Target, MORN repeat-containing protein 4 from Elysia: MFAPLADLFEITFIPLYEGNFAQGQFQGYGIFYRQDGMRYEGEFKAGSMHGLGIVSFADGSHGLPRNEGYFEKDRLVRREKCSRTIQRARDTARTARDQCS

Starting minibinder: QKNLIEVSFQFNGKTYEIKIDKNGKLYDSKSKFIKDKSYIIKDGDKILEITAKFDKDKGIILLIKTKSDGNARAFLLTLKKKKQ

All structures and effects on binding described here were computed, and none was measured experimentally.

## Round 1

The A72I+K82R variant was predicted to bind less avidly than the parent sequence, here the starting design. Binder I72 reached target Y17, but binder L63 lost target F21, possibly through crowding. Binder R82 gained hydrogen bonds to the backbone of target D7 and F9. Neither substitution was kept.

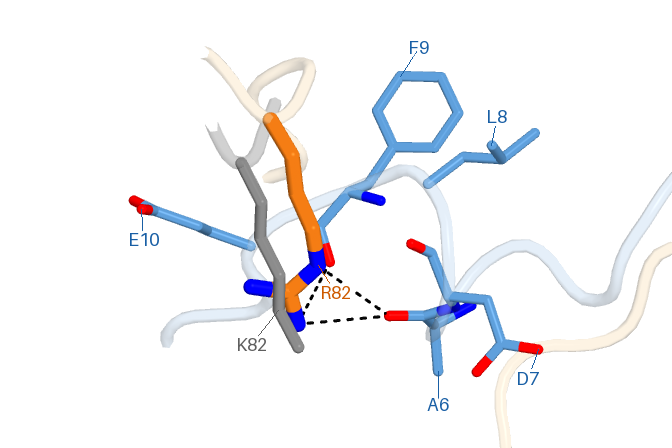
K82R near target A6 to E10, with the old side chain gray, the new one orange and target residues blue. The close-ups each come from a single predicted structure, whose polar contacts are dashed; the description keeps to bonds found in a majority of the models.

## Round 2

Predicted binding after S68D+N71S was about the same, and the parent sequence stayed. Binder loop position 68 made no steady contact either way. The shorter S71 kept target A96 but lost the hydrogen bonds to target N20 and Q99, suggesting that these were dispensable.

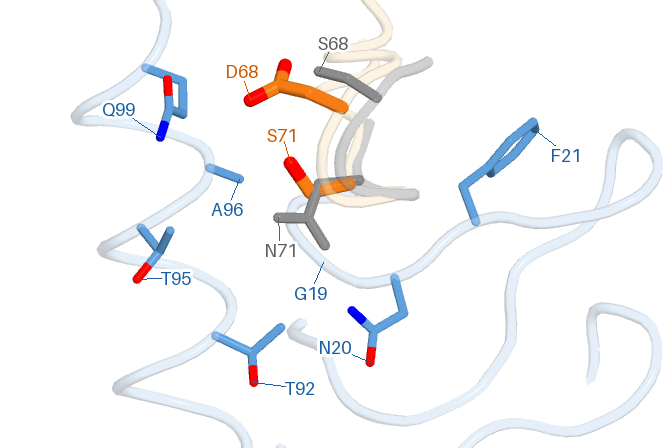
S68D+N71S with target N20, A96 and Q99.

## Round 3

Carrying F75A+L76A, the binder was predicted to bind far worse and could not be placed reliably. In binder strand 7, F75 had covered target F13, I14 and P15, and L76 had met target L16 and Q35. Two alanines probably left too little hydrophobic surface.

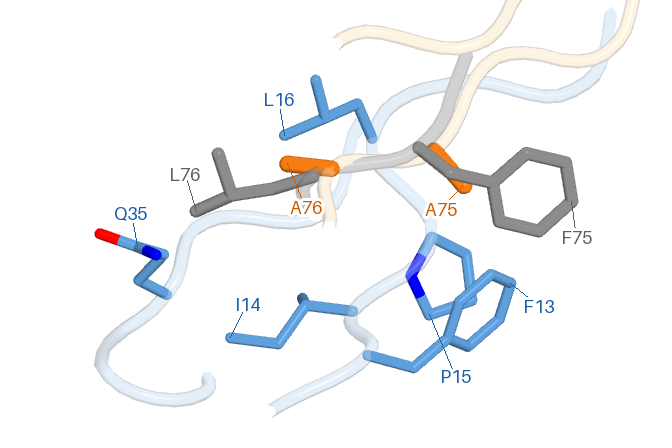
F75A+L76A with target F13 to L16 and Q35.

## Round 4

F11L+R73N greatly worsened modelled binding, leaving no credible complex. Binder F11 had only grazed target Q99, whereas R73 had formed a salt bridge with target E18, lain against A96 and R97, and hydrogen-bonded to the C100 backbone. Losing arginine's reach and charge was the likelier cause.

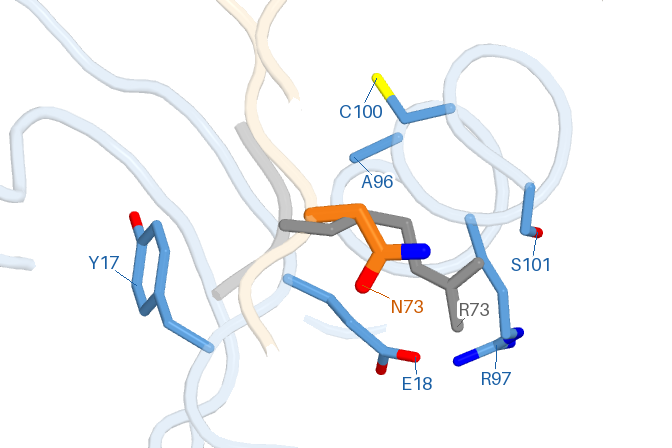
R73N with target E18, A96, R97 and C100.

## Round 5

When V7I+L63M was introduced, the prediction was impaired binding. Binder I7 still met target F13, and M63 still met target F21. Packing was gained elsewhere, so the contacts did not explain the decline.

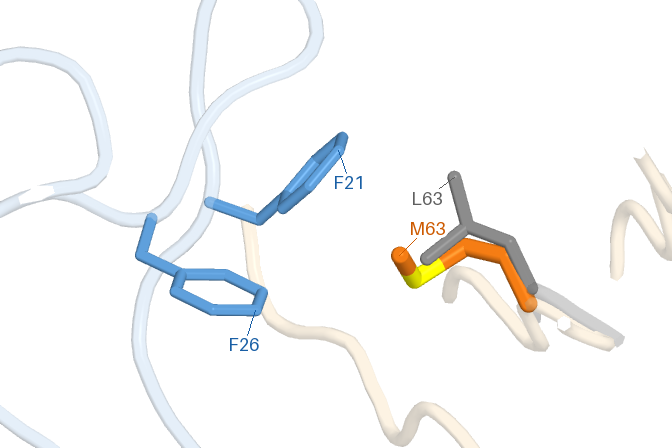
L63M with target F21 and F26.

## Round 6

The I5L+N71D variant was expected to bind less avidly than the parent sequence. Binder L5 kept target I11 and added target L5. Binder D71 held target N20, but positions 66, 69 and 71 lost their hydrogen bonds to target Q99. Round 2 had tolerated those losses, so the new charge at 71 or the change at 5 may have mattered.

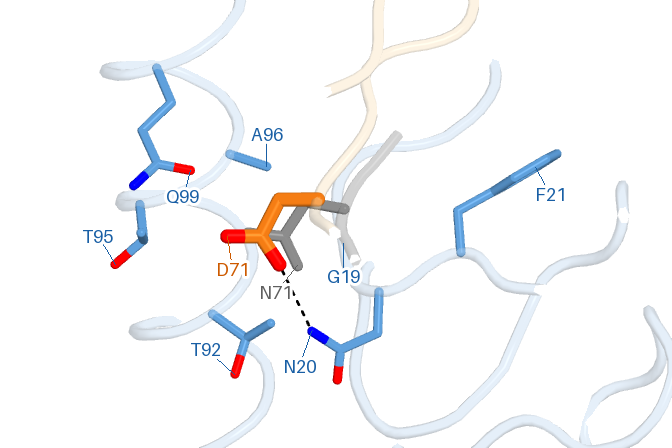
N71D with target N20, A96 and Q99.

## Round 7

Computed binding after V7I+L76Y was weaker. Binder Y76 added packing against target I14, but I7 only brushed target F13. Binder F9 and Q10 also released target C100 and S101, suggesting that strand 1 had loosened.

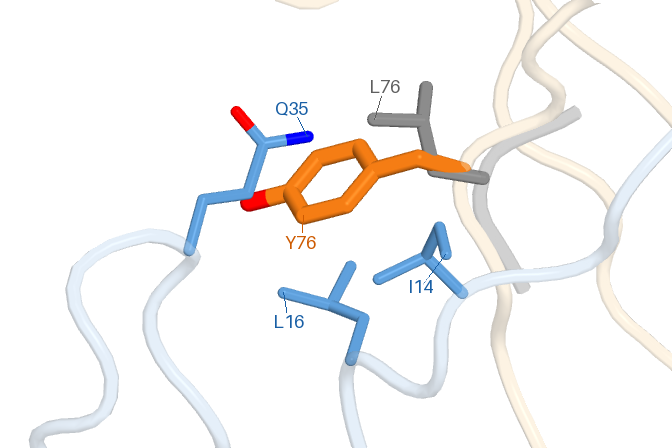
L76Y with target I14, L16 and Q35.

## Round 8

Carrying L77F+L79A, the binder was predicted to bind worse. Binder F77 preserved the contact with target F13, whereas A79 lost the leucine's packing against target F9 and I11. Uncovering that hydrophobic patch plausibly contributed.

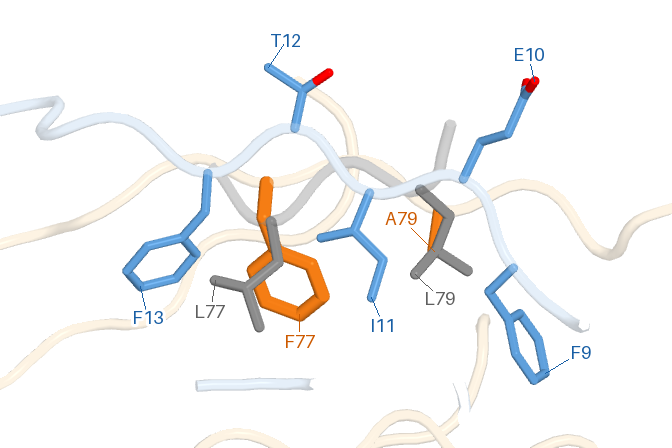
L77F+L79A with target F9, I11 and F13.

## Round 9

R73Q+K82F sharply weakened predicted binding, and no dependable pose emerged. Neutral glutamine could not reproduce the salt bridge to target E18, and phenylalanine replaced a lysine lying beside acidic target D7 and E10. As in round 4, binder R73 was implicated but not isolated.

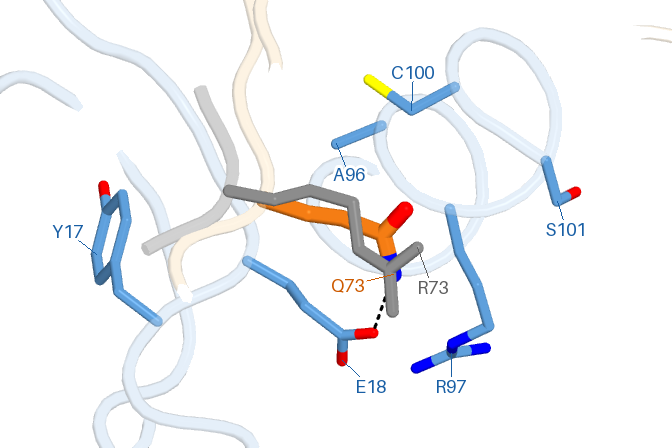
R73Q with target E18, A96, R97 and C100.

## Round 10

When K67F was introduced into the still unchanged starting design, the prediction was improved binding. The lysine in binder strand 6 had lacked a steady partner, whereas phenylalanine met target F21, probably burying nonpolar surface. Binder strand 1 also rearranged, with I5 moving from target I11 to F9 and V7 from target F13 to P4. This variant became the parent sequence.

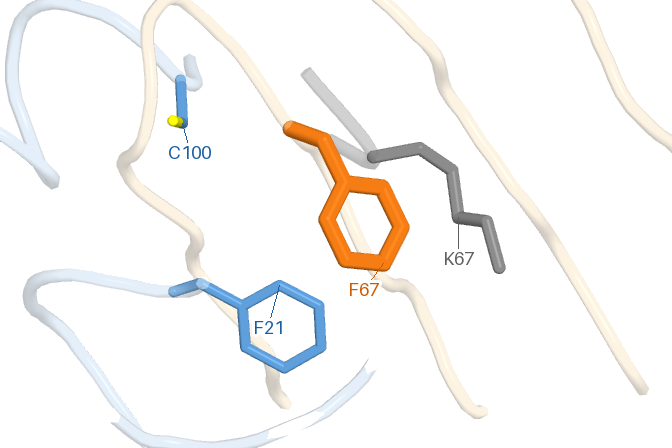
K67F with target F21 and C100, the old binder overlaid on the new pose.

## Round 11

The N71Q+K80Y variant was predicted to bind far less avidly. Binder Q71 kept target N20 and A96 but lost G19 and Q99, while Y80 retained its backbone bond to target E10. Nearby, binder L79 lost target I11, and K82 lost target A6 and D7. Disturbance at both ends of strand 7 may have been responsible.

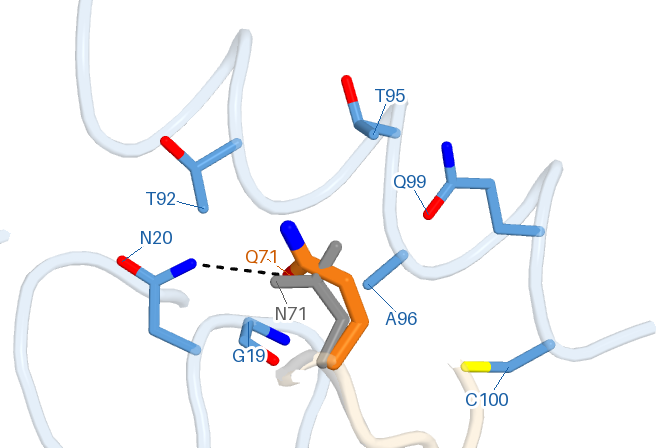
N71Q with target G19, N20, A96 and Q99.

## Round 12

Modelled binding after I5T+T66S was essentially unchanged, and the pair was not adopted. Binder T5 still touched target F9. Like the threonine in the parent sequence, S66 lay against target C100 and hydrogen-bonded to its backbone, consistent with their shared hydroxyl group.

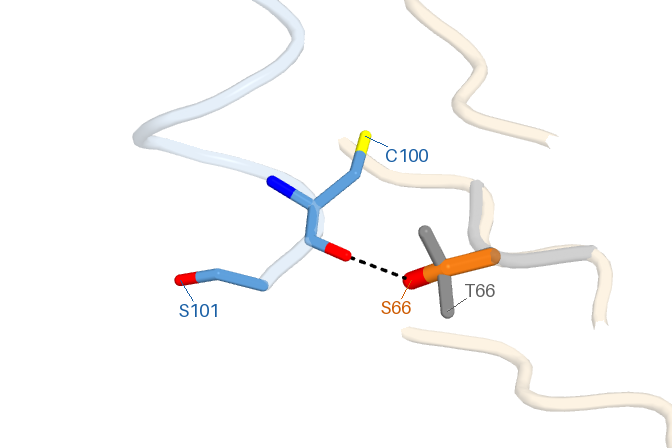
T66S with target C100 and S101.

## Round 13

Carrying I5Y+N12H, the binder was expected to bind like the parent sequence, which was retained. The larger binder Y5 reached target L8 as well as F9, while loop position 12 remained marginal. Strand 1 lost contacts with target F2, A3 and P4, perhaps offsetting any gain.

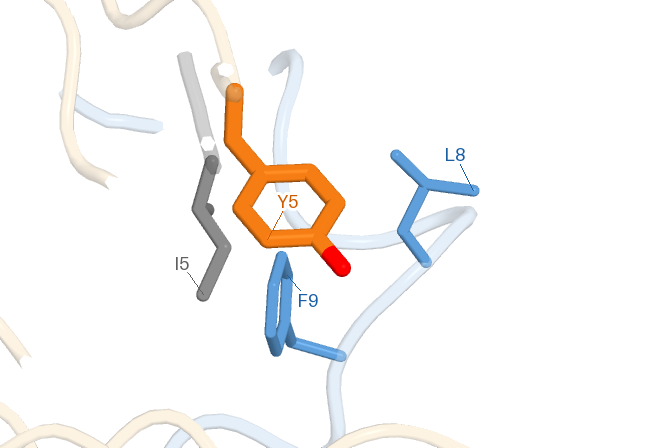
I5Y with target L8 and F9.

## Round 14

N71P greatly worsened computed binding and shifted the pose. Proline rested against target helix residues T92, T95 and A96, without the former hydrogen bonds to N20 and Q99. Because serine had also lost those bonds at no evident cost, proline's rigid ring and missing backbone NH were likelier causes, as both suit a strand poorly.

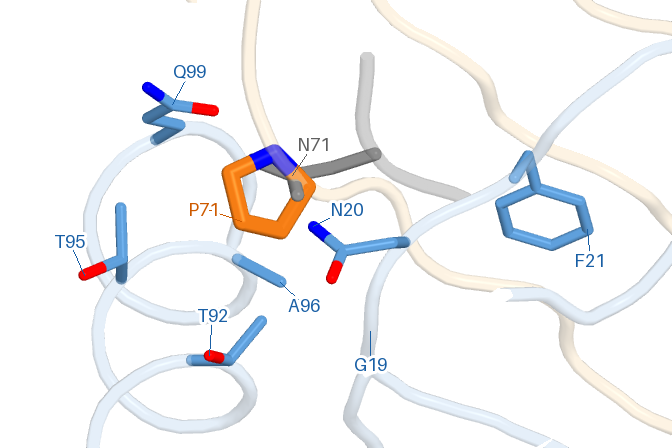
N71P with target N20, T92, T95, A96 and Q99.

## Round 15

When F75L was introduced, the prediction was impaired binding. Binder F75 had contacted target F2 and F13, whereas L75 lay against target E18, A96 and R97 in a different pose. An aromatic ring here may have helped to set the binder's alignment.

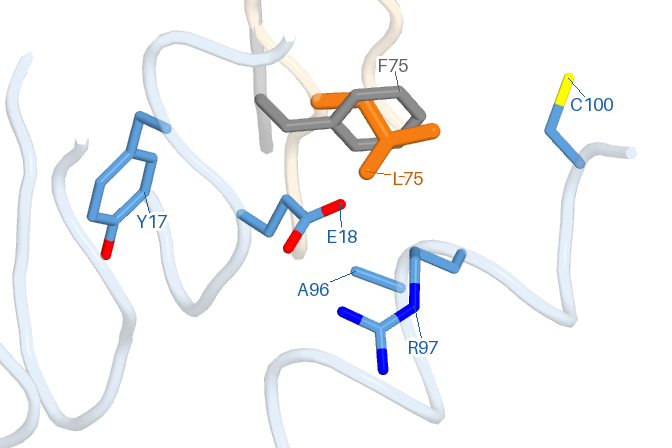
F75L with target E18, A96 and R97, the old binder overlaid on the new pose.

## Round 16

The K81L variant was predicted to bind about as well as the parent sequence and was not kept. Leucine retained target F9 and added L8. The lysine's aliphatic stem may already have supplied enough packing.

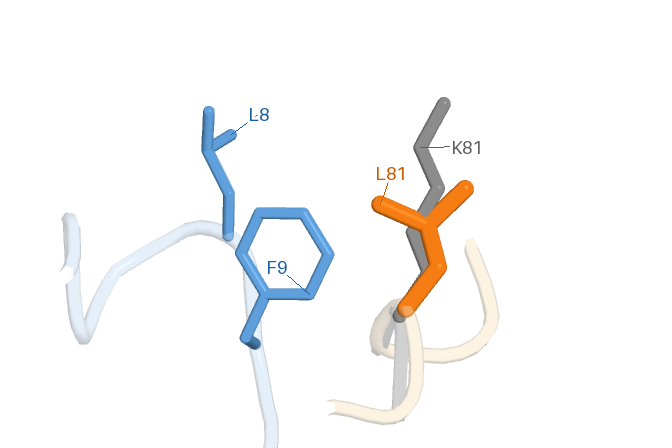
K81L with target L8 and F9.

## Round 17

Predicted binding after E6W+I50T was far weaker, with no trustworthy pose. Binder E6 had scarcely reached target L5, and I50, in strand 5, had contacted target F2. These sparse contacts did not explain so large a loss, although the binder's own fold may have suffered.

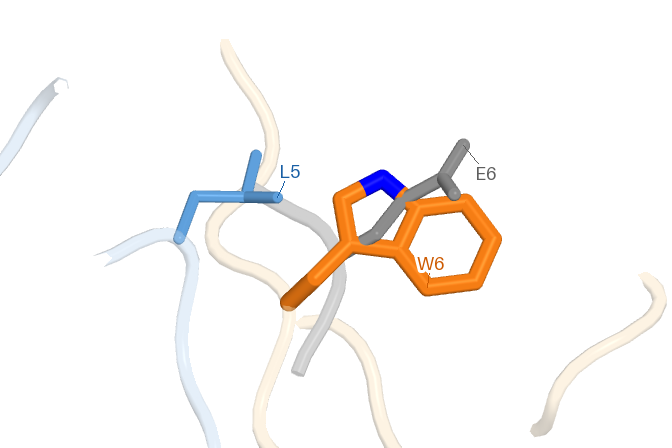
E6W with target L5, the variant overlaid on the earlier pose.

## Round 18

Carrying T78V+K82L, the binder was predicted to bind better and became the parent sequence. Binder V78 lost a side-chain hydrogen bond to target T12 but kept the backbone pairing. L82 gave up target A6 and D7, while still pairing with L8 and lying against L8, F9 and E10. Valine's strand preference or leucine's nonpolar surface may have helped, but neither was tested alone.

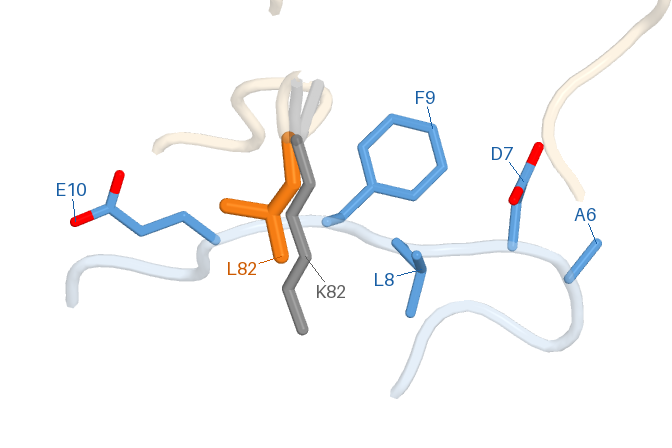
K82L with target A6 to E10.

## Round 19

N71T+F75Y improved modelled binding and was carried forward. Binder T71 kept target G19 and A96 without the hydrogen bonds to N20 and Q99, and Y75 met target I14 instead of F2 and F13. The pose shifted, returning binder I5, V7 and F9 to target I11, F13 and C100, respectively, while binder F67 left target F21. This reseating may have produced the gain, which could not be assigned to either substitution.

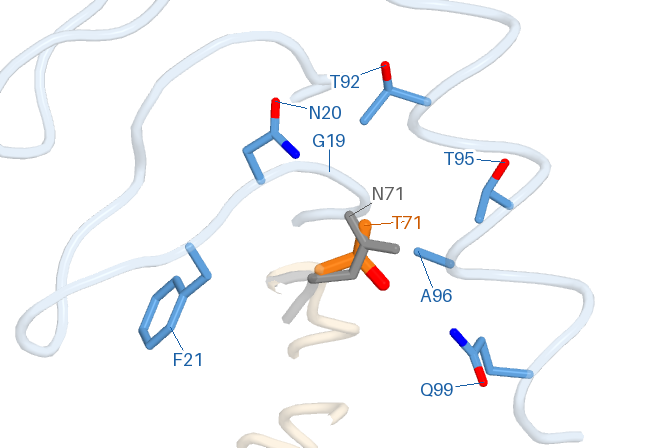
N71T with target G19, N20, A96 and Q99.

## Final design and target preferences

The best design carried K67F+N71T+F75Y+T78V+K82L and was predicted to bind far better than the start, with a confidently modelled interface.

Final sequence: QKNLIEVSFQFNGKTYEIKIDKNGKLYDSKSKFIKDKSYIIKDGDKILEITAKFDKDKGIILLIKTFSDGTARAYLLVLKKLKQ

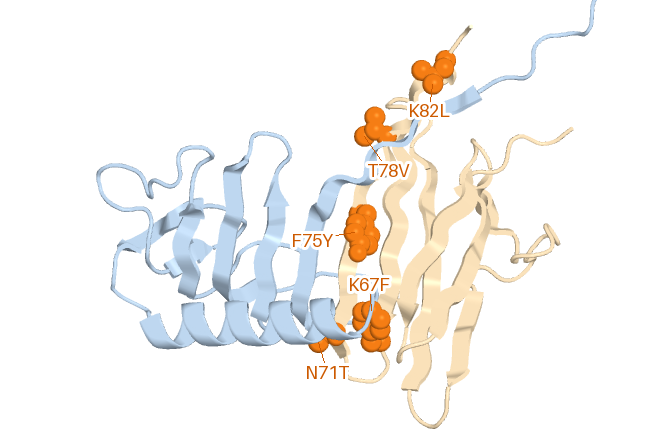
The final complex, with the target pale blue, the binder pale orange and substituted side chains as orange spheres.

The predictions favored a binder whose strand 7 paired, backbone to backbone, with the target from L8 to F21. Along that strand, they favored arginine at 73 to link target E18 with the region around A96 to C100, an aromatic residue at 75, and leucines at 76, 77 and 79 over target L16, F13, and F9 and I11, respectively. Binder position 71 accepted small polar residues, and alanine remained at 72. Nonpolar residues at 78 and 82 were favored as a pair. So was phenylalanine alone at 67, which finally lay against target Q99 and C100. Binder positions 5 and 81 appeared more tolerant.

The predictions disfavored proline at 71 and leucine at 75. Paired substitutions also argued, less directly, against replacing R73, trimming the strand's large hydrophobic residues to alanine, or placing aspartate or glutamine at 71. Preserving the strand pairing and its hydrophobic cover appeared to matter more than adding side-chain hydrogen bonds.